# Designing a minibinder for a Lactobacillaceae cysteine desulfurase

This site on a Lactobacillaceae cysteine desulfurase mixes acidic, basic and hydrophobic side chains across neighboring strands and loops. A binder has to cover the greasy parts without stranding charges or crowding like charges together. The starting design is a helical minibinder of 94 residues.

Target sequence: MMAFNEVVRLKGDDHQYQLSSELKLFTLSDLGFTKTRNGNFEFKRSLDPNSPYLKKSIKLKVMIKQDLKSFKLSVVDGSELKEVDIFSTDKYENERTQFDFLMDNFILRKVFIKS

Starting binder sequence: SKTYEELKRELNKLFKKEEKSARKYLKDNKRFNEIVKAYYKAESLEEKILAFREILDLLEEKEDYEDEELRELIEDFKDFLDDAKWELREIKRQ

Here is the predicted structure of the unmutated complex.
């Protein structure tokens, strides 16, 4: 069984995330989450403005369990088989900017709490 | 948590089942037959997962809004692929 967590810290990130207790289902739909066949809610978005095709770009992936109590969070390469540390070096400034924009919006919309 | 060999075994079972369903749409497609051969020849989970993705790409090219069975097959492939990718990343982290 794939691991859902209550708290997630990405490789190289100084911060961690958890689901907001105020999270609402309609908010996920508004933000572009889609329901999987297992009933979970998935979001994927490219973090690379120079590669608009999701298939080949560094991506943000979020999976929120159907009960809204746990989630998975990952930044991955084009194959989605490898996690990418976008935080520890200057190489990924553009990807970090897009990541921060997305996560700040999730916080504003009460999907996540950052600490 | 799942081991590499457990995930490989599950992926092989799933591929056998989903290949059978996909063949309804892709049996005369030369590329499909090449991908199936590559899947069974592949020794790594990464290569096997990528072969799965290639079949999904072919099914998506066939997309027909009136064919509910095809749409369900495409969604099944997407879900299974996504689960496998999450599991492999977790195994690599260990």
């Amino acid at each position: 069984m794939m691991a859902f967590n209550e708290v997630v810290r990405l490789k190289g990130d100084d911060h961690q995330y958890q689901l907001s207790s105020e999270l609402k289902l309609f908010t996920l739909s508004d933000l572009g989450f889609t329901k999987t066949r297992n009933g979970n809610f998935e979001f994927k978005r490219s973090l690379d403005p120079n590669s608009p095709y999701l298939k080949k770009s560094i991506k943000l992936k979020v999976m929120i369990k159907q009960d809204l109590k746990s989630f998975k969070l990952s930044v991955v390469d084009g194959s989605e088989l490898k996690e990418v540390d976008i935080f520890s070096t200057d190489k990924y400034e553009n990807e970090r900017t897009q990541f921060d924009f997305l996560m700040d919006n999730f916080i504003l919309r009460k999907v996540f709490i950052k600490s | 948590s799942k081991t590499y060999e457990e995930l490989k075994r599950e992926l092989n079972k799933l591929f056998k089942k989903e290949e059978k369903s996909a063949r309804k749409y892709l049996k005369d497609n030369k590329r499909f037959n090449e991908i199936v051969k590559a899947y069974y020849k592949a020794e790594s989970l990464e290569e096997k997962i990528l072969a799965f993705r290639e079949i999904l790409d072919l099914l998506e090219e066939k997309e027909d809004y009136e064919d509910e069975e095809l749409r369900e097959l495409i969604e099944d492939f997407k879900d299974f692929l996504d689960d496998a990718k999450w599991e492999l990343r977790e195994i690599k982290r260990q």

However reasonable they seem, all structures and binding effects here are computed, not measured.

## 1. p.Asp76Asn

What follows from neutralizing this aspartate on binder helix 4? The modelled interface fares about the same. Asp76 forms a salt bridge with target Arg37, whereas asparagine finds no lasting partner. That bridge seems dispensable, and the starting design remains the running best.

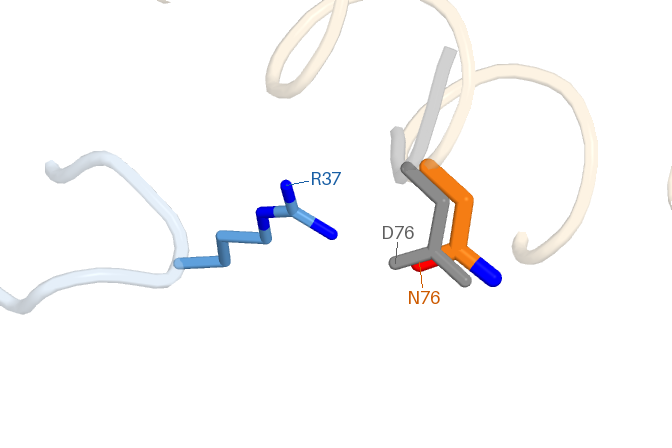
The p.Asp76Asn replacement, with the old side chain gray, the new one orange and target Arg37 blue. These views use one predicted model apiece and draw its polar contacts as dashes; the text follows the consensus of the predictions, so the two can differ.

## 2. p.Glu75Asp

Does shortening the neighboring acid matter? No real change is predicted. Glu75 has no stable target contact and aspartate only grazes target Arg37, so little appears to be at stake. Glutamate stays.

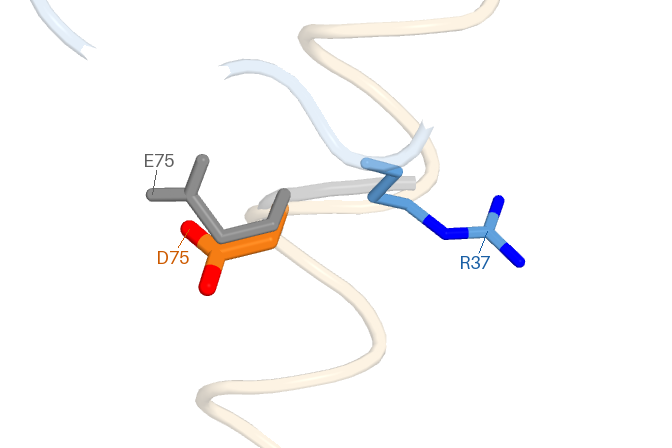
The p.Glu75Asp replacement with target Arg37.

## 3. p.Lys85Asp

How does a charge reversal on helix 4 fare? It brings a large predicted loss. Lys85 lies against target Glu80 and Leu81 and pairs with the glutamate's charge. Aspartate would plausibly repel that acid, although the variant has no reliable pose to confirm this.

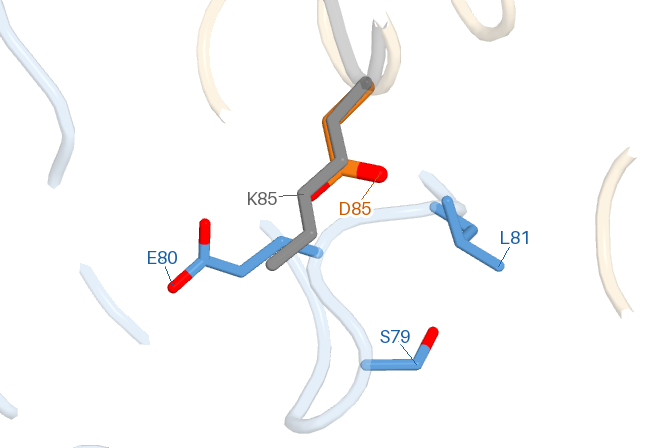
The p.Lys85Asp variant overlaid on the earlier pose, with target Ser79, Glu80 and Leu81.

## 4. p.Lys92Tyr

What does a ring do near the end of helix 4? Its computed effect is neutral. Lys92 donates a hydrogen bond to the backbone of target Leu81, while tyrosine makes no persistent contact. The bond seems to add little, but lysine stays.

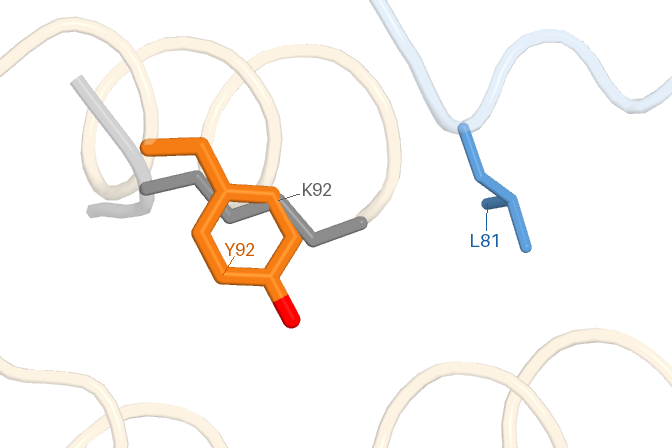
The p.Lys92Tyr replacement with target Leu81.

## 5. p.Lys85Tyr

What about the same exchange at position 85? It is expected to hurt. Tyrosine cannot reproduce lysine's salt bridge to target Glu80, and its ring may fit poorly beside that loop. The variant's placement is too uncertain to say more.

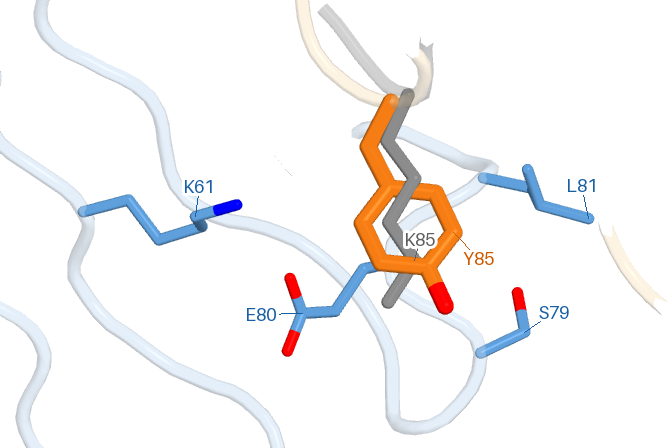
The p.Lys85Tyr replacement with target Lys61, Ser79, Glu80 and Leu81.

## 6. p.Lys85Gln

How does a neutral amide compare with this lysine? The modelled interface improves, and the variant becomes the running best. Glutamine gives up the salt bridge but still rests against target Glu80 and Leu81, and it adds a hydrogen bond to target Lys61. An amide probably suits a spot between opposite charges because it repels neither.

Elsewhere, binder Arg53 moves from target Lys55 to engage target Gly78, Ser79 and Glu80, and binder Asp82 no longer crowds that glutamate. These shifts may contribute.

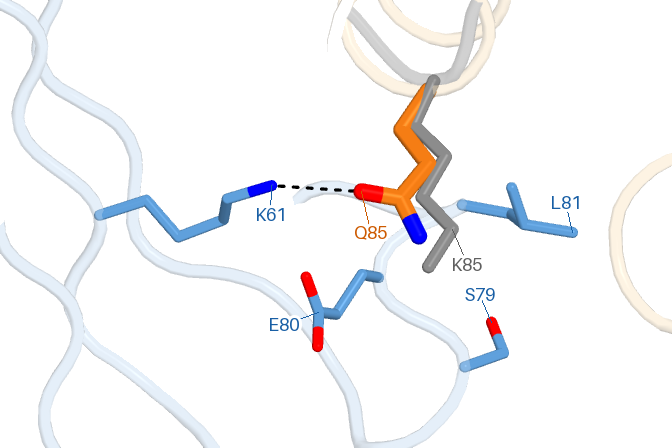
The p.Lys85Gln replacement with target Lys61, Ser79, Glu80 and Leu81.

## 7. p.Glu87Asn

What happens when this helix 4 acid becomes a shorter amide? The prediction hardly moves, so glutamate stays. Glu87 leans on target Met1, while asparagine merely brushes target Met1 and Met2. In this background, that packing seems minor.

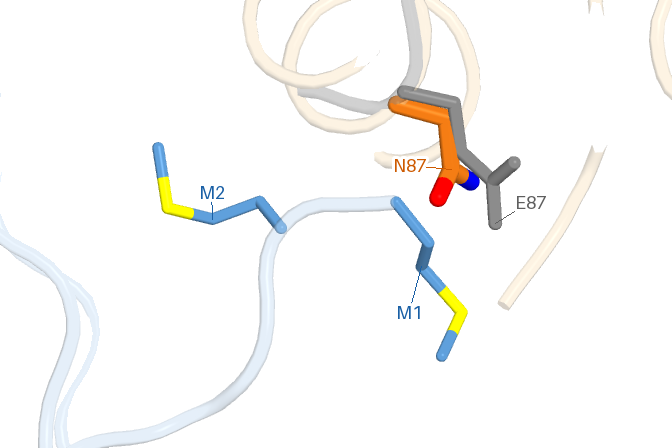
The p.Glu87Asn replacement with target Met1 and Met2.

## 8. p.Arg89Leu

What comes of trading charge for a hydrophobic side chain on helix 4? The result is a predicted gain, and Leu89 joins Gln85 in the running best. Arginine contacts target Val76, Leu81 and Lys82 and bonds to the backbone of target Glu80, but it sits near the target's positive Lys61. Leucine loses the bond, keeps the packing and also reaches target Glu83. It likely suits the hydrophobic patch while relieving repulsion.

Meanwhile, binder Arg53 exchanges its contacts with target Ser79 and Glu80 for a hydrogen bond to the backbone of target Lys55.

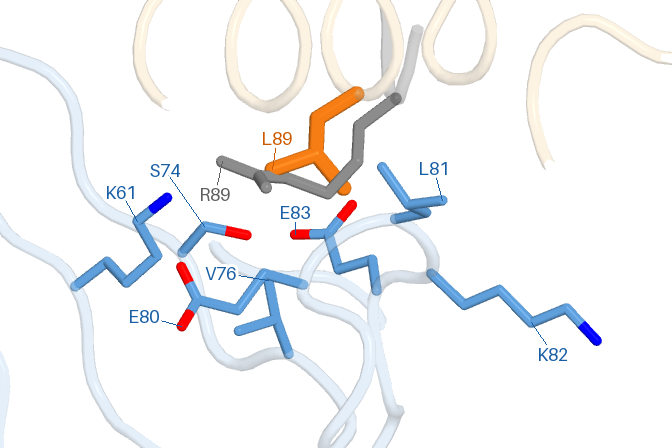
The p.Arg89Leu replacement with target residues including Lys61, Val76, Leu81 and Lys82.

## 9. p.Glu72Lys

Does reversing a charge earlier in helix 4 make a difference? Essentially none is computed, and glutamate stays. A salt bridge with target Arg37 gives way to neighboring positive charges. As at binder position 76, pairing with this loop arginine appears to count for little.

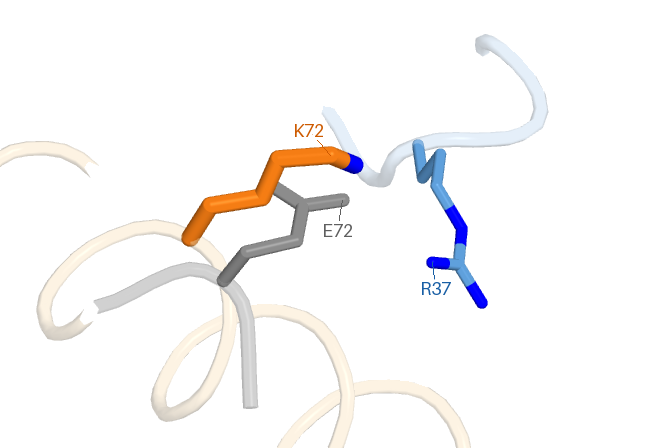
The p.Glu72Lys replacement with target Arg37.

## 10. p.Leu50Phe/p.Glu87Gln

How do a ring on helix 3 and an amide on helix 4 fare together? The modelled interface deteriorates. Leu50 nestles against target Ser79 and Leu81, contacts that phenylalanine fails to hold. Gln87 still touches target Met1 and Met2 but lacks the hydrogen bonds that Glu87 now makes to their backbone. Either loss could be responsible.

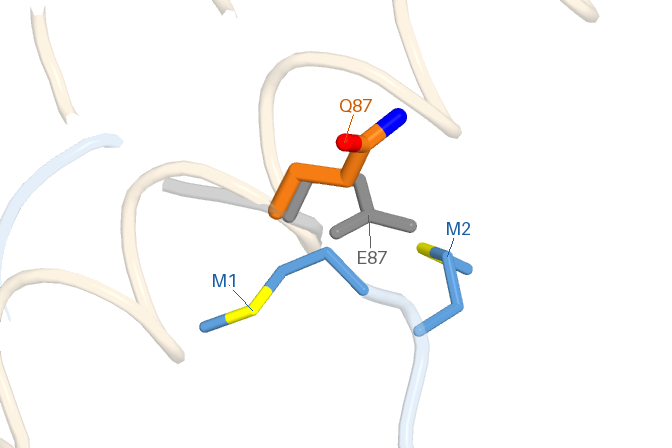
The p.Glu87Gln replacement with target Met1 and Met2.

## 11. p.Glu87Ile

What if position 87 alone turns hydrophobic? This is computed to be unfavorable. Isoleucine's side chain cannot hydrogen-bond to target Met1 and Met2, and it only skims the latter. Binder Arg53 also approaches the like charge of target Lys59. The lost bonds may explain the contrast with asparagine, which replaces a glutamate not yet making them.

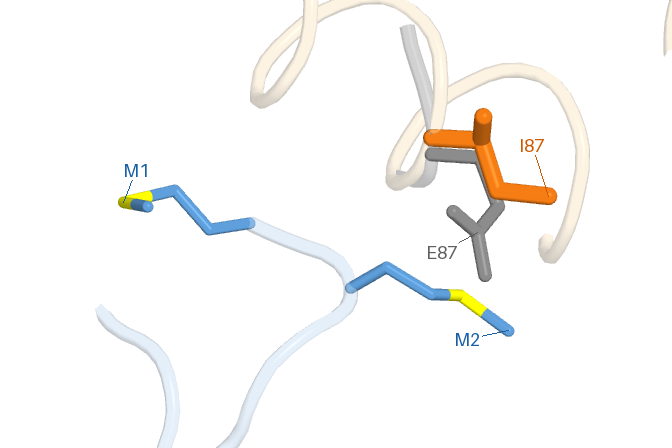
The p.Glu87Ile replacement with target Met1 and Met2.

## 12. p.Trp86Ile/p.Leu89Asp

What do a smaller hydrophobe and a new acid do on helix 4? They are expected to hurt greatly, and no dependable pose emerges. In the running best, Trp86 covers target Lys61, Met63, Lys72 and Ser74 and hydrogen-bonds to target Glu42, while Leu89 covers the patch around target Val76. Shrinking one and charging the other probably disrupts this packing, though their shares cannot be separated.

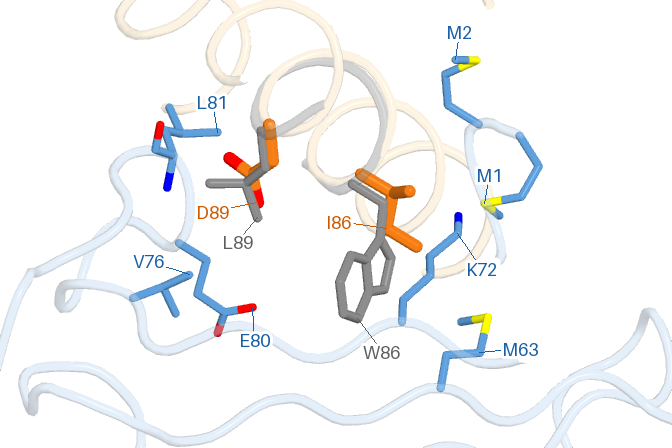
The p.Trp86Ile/p.Leu89Asp variant overlaid on the earlier pose, with target residues including Met63, Lys72, Val76 and Leu81.

## 13. p.Leu11Phe/p.Arg93Lys

What results from changing helix 1 and the tip of helix 4 together? The pair is computed to be favorable, and both enter the running best. Neither residue at position 11 keeps contact with the target. Arg93 bonds to the backbone of target Leu73 and forms a salt bridge with target Glu83, which lysine scarcely reaches. Binder Arg53 also loses its bond to target Lys55. The contacts do not explain the gain, and neither replacement can be credited alone.

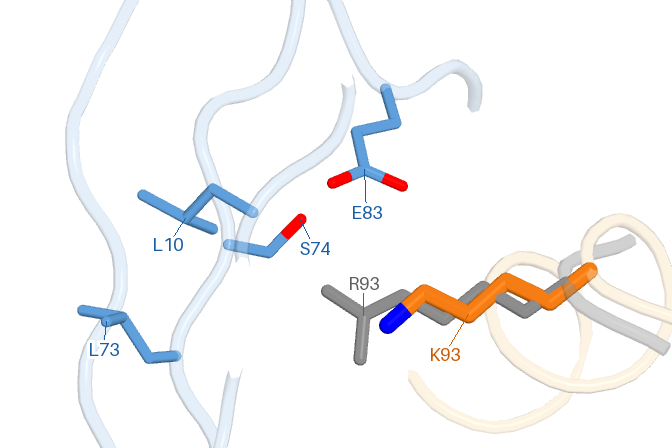
The p.Arg93Lys replacement with target Leu10, Leu73, Ser74 and Glu83.

## 14. p.Gln85Met

How does a nonpolar side chain of similar size compare with glutamine? It gives a predicted loss. Methionine preserves the packing against target Glu80 and Leu81 but drops the hydrogen bond to target Lys61, suggesting that the amide's polarity matters.

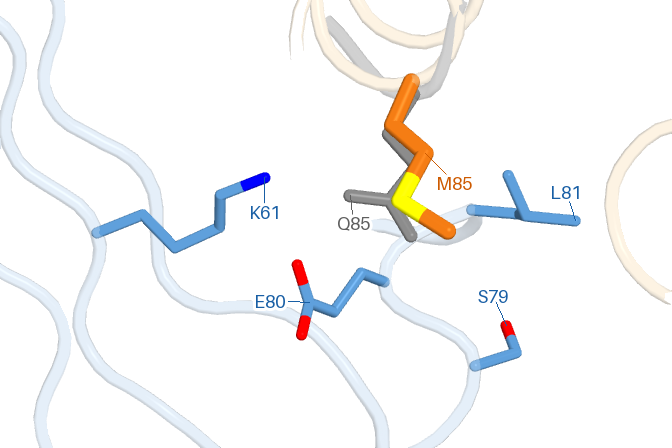
The p.Gln85Met replacement with target Lys61, Ser79, Glu80 and Leu81.

## 15. p.Lys2Ile/p.Lys92His

What about replacing a lysine near each end of the binder? The prediction stays level, and neither replacement is kept. Loop position 2 has no lasting target contact either way. Histidine loses the bond to target Leu81's backbone and only grazes that residue, again suggesting that the bond is optional.

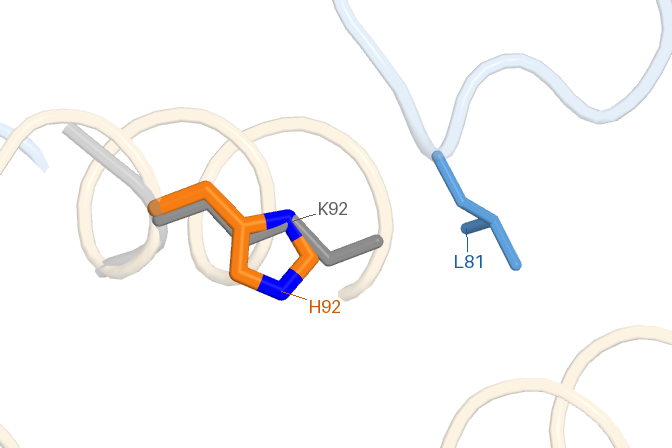
The p.Lys92His replacement with target Leu81.

## 16. p.Arg53Gln/p.Gln85Lys

What if helix 3 loses a positive charge and helix 4 regains one? The combination is expected to hurt. Gln53 abandons arginine's packing against target Lys55 and its bond to the backbone of target Gly78. Lys85 keeps contact with target Leu81 but not Lys61 or Glu80, and binder Leu50 leaves target Ser79. The result fits the earlier preference for Gln85, but leaves the role of Arg53 unresolved.

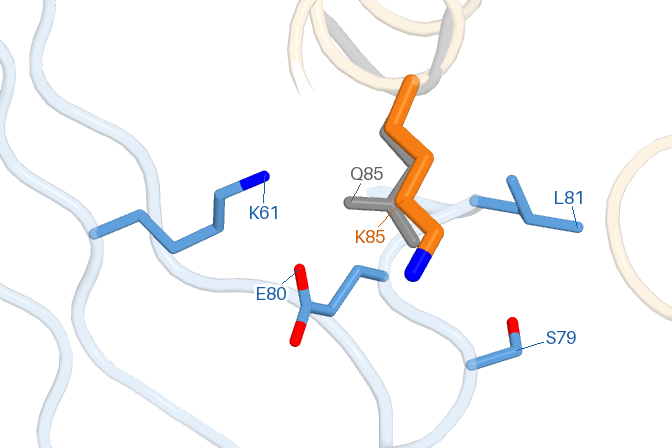
The p.Gln85Lys replacement with target Lys61, Ser79, Glu80 and Leu81.

## 17. p.Gln85Tyr

How does tyrosine fare at position 85 in this background? The modelled interface deteriorates sharply. The ring still meets target Glu80 and Leu81, but the bond to target Lys61 disappears and binder Leu88 parts from target Leu81. Bulk that disturbs nearby packing may explain why tyrosine costs more than methionine.

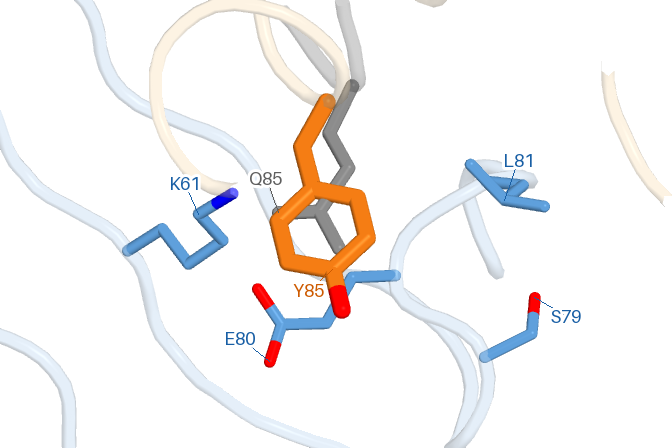
The p.Gln85Tyr replacement with target Lys61, Ser79, Glu80 and Leu81.

## What this target wants from a binder

The best design overall is variant 13, carrying p.Leu11Phe/p.Lys85Gln/p.Arg89Leu/p.Arg93Lys. It shows a large predicted gain over the start, with a confidently modelled interface.

Final binder sequence: SKTYEELKREFNKLFKKEEKSARKYLKDNKRFNEIVKAYYKAESLEEKILAFREILDLLEEKEDYEDEELRELIEDFKDFLDDAQWELLEIKKQ

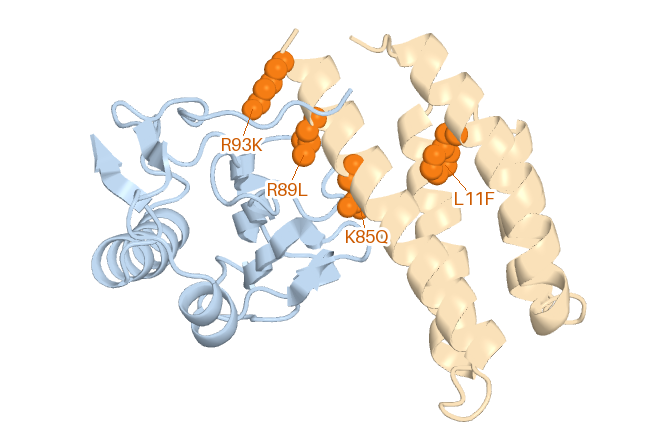
The final complex, with the target pale blue, the binder pale orange and side chains that differ from the start as orange spheres.

The predictions favor an interface centered on binder helix 4. Position 85 does best with a neutral amide that bonds to target Lys61, and position 89 with a leucine against target Val76 and Leu81. Between them, Trp86 spreads a broad ring over the target's strands. On helix 3, binder Glu46, Ile49 and Leu50 help enclose target Leu81, while binder Arg53 reaches target Gly78. Binder Trp86, Leu50 and Arg53 look worth keeping, although the evidence for them, as for Phe11 and Lys93, comes only from paired replacements.

The predictions tolerate the changes tried at binder positions 72, 75, 76 and 92. They disfavor charged, aromatic or nonpolar alternatives to Gln85, isoleucine at 87, and shrinking Trp86 while placing an acid at 89.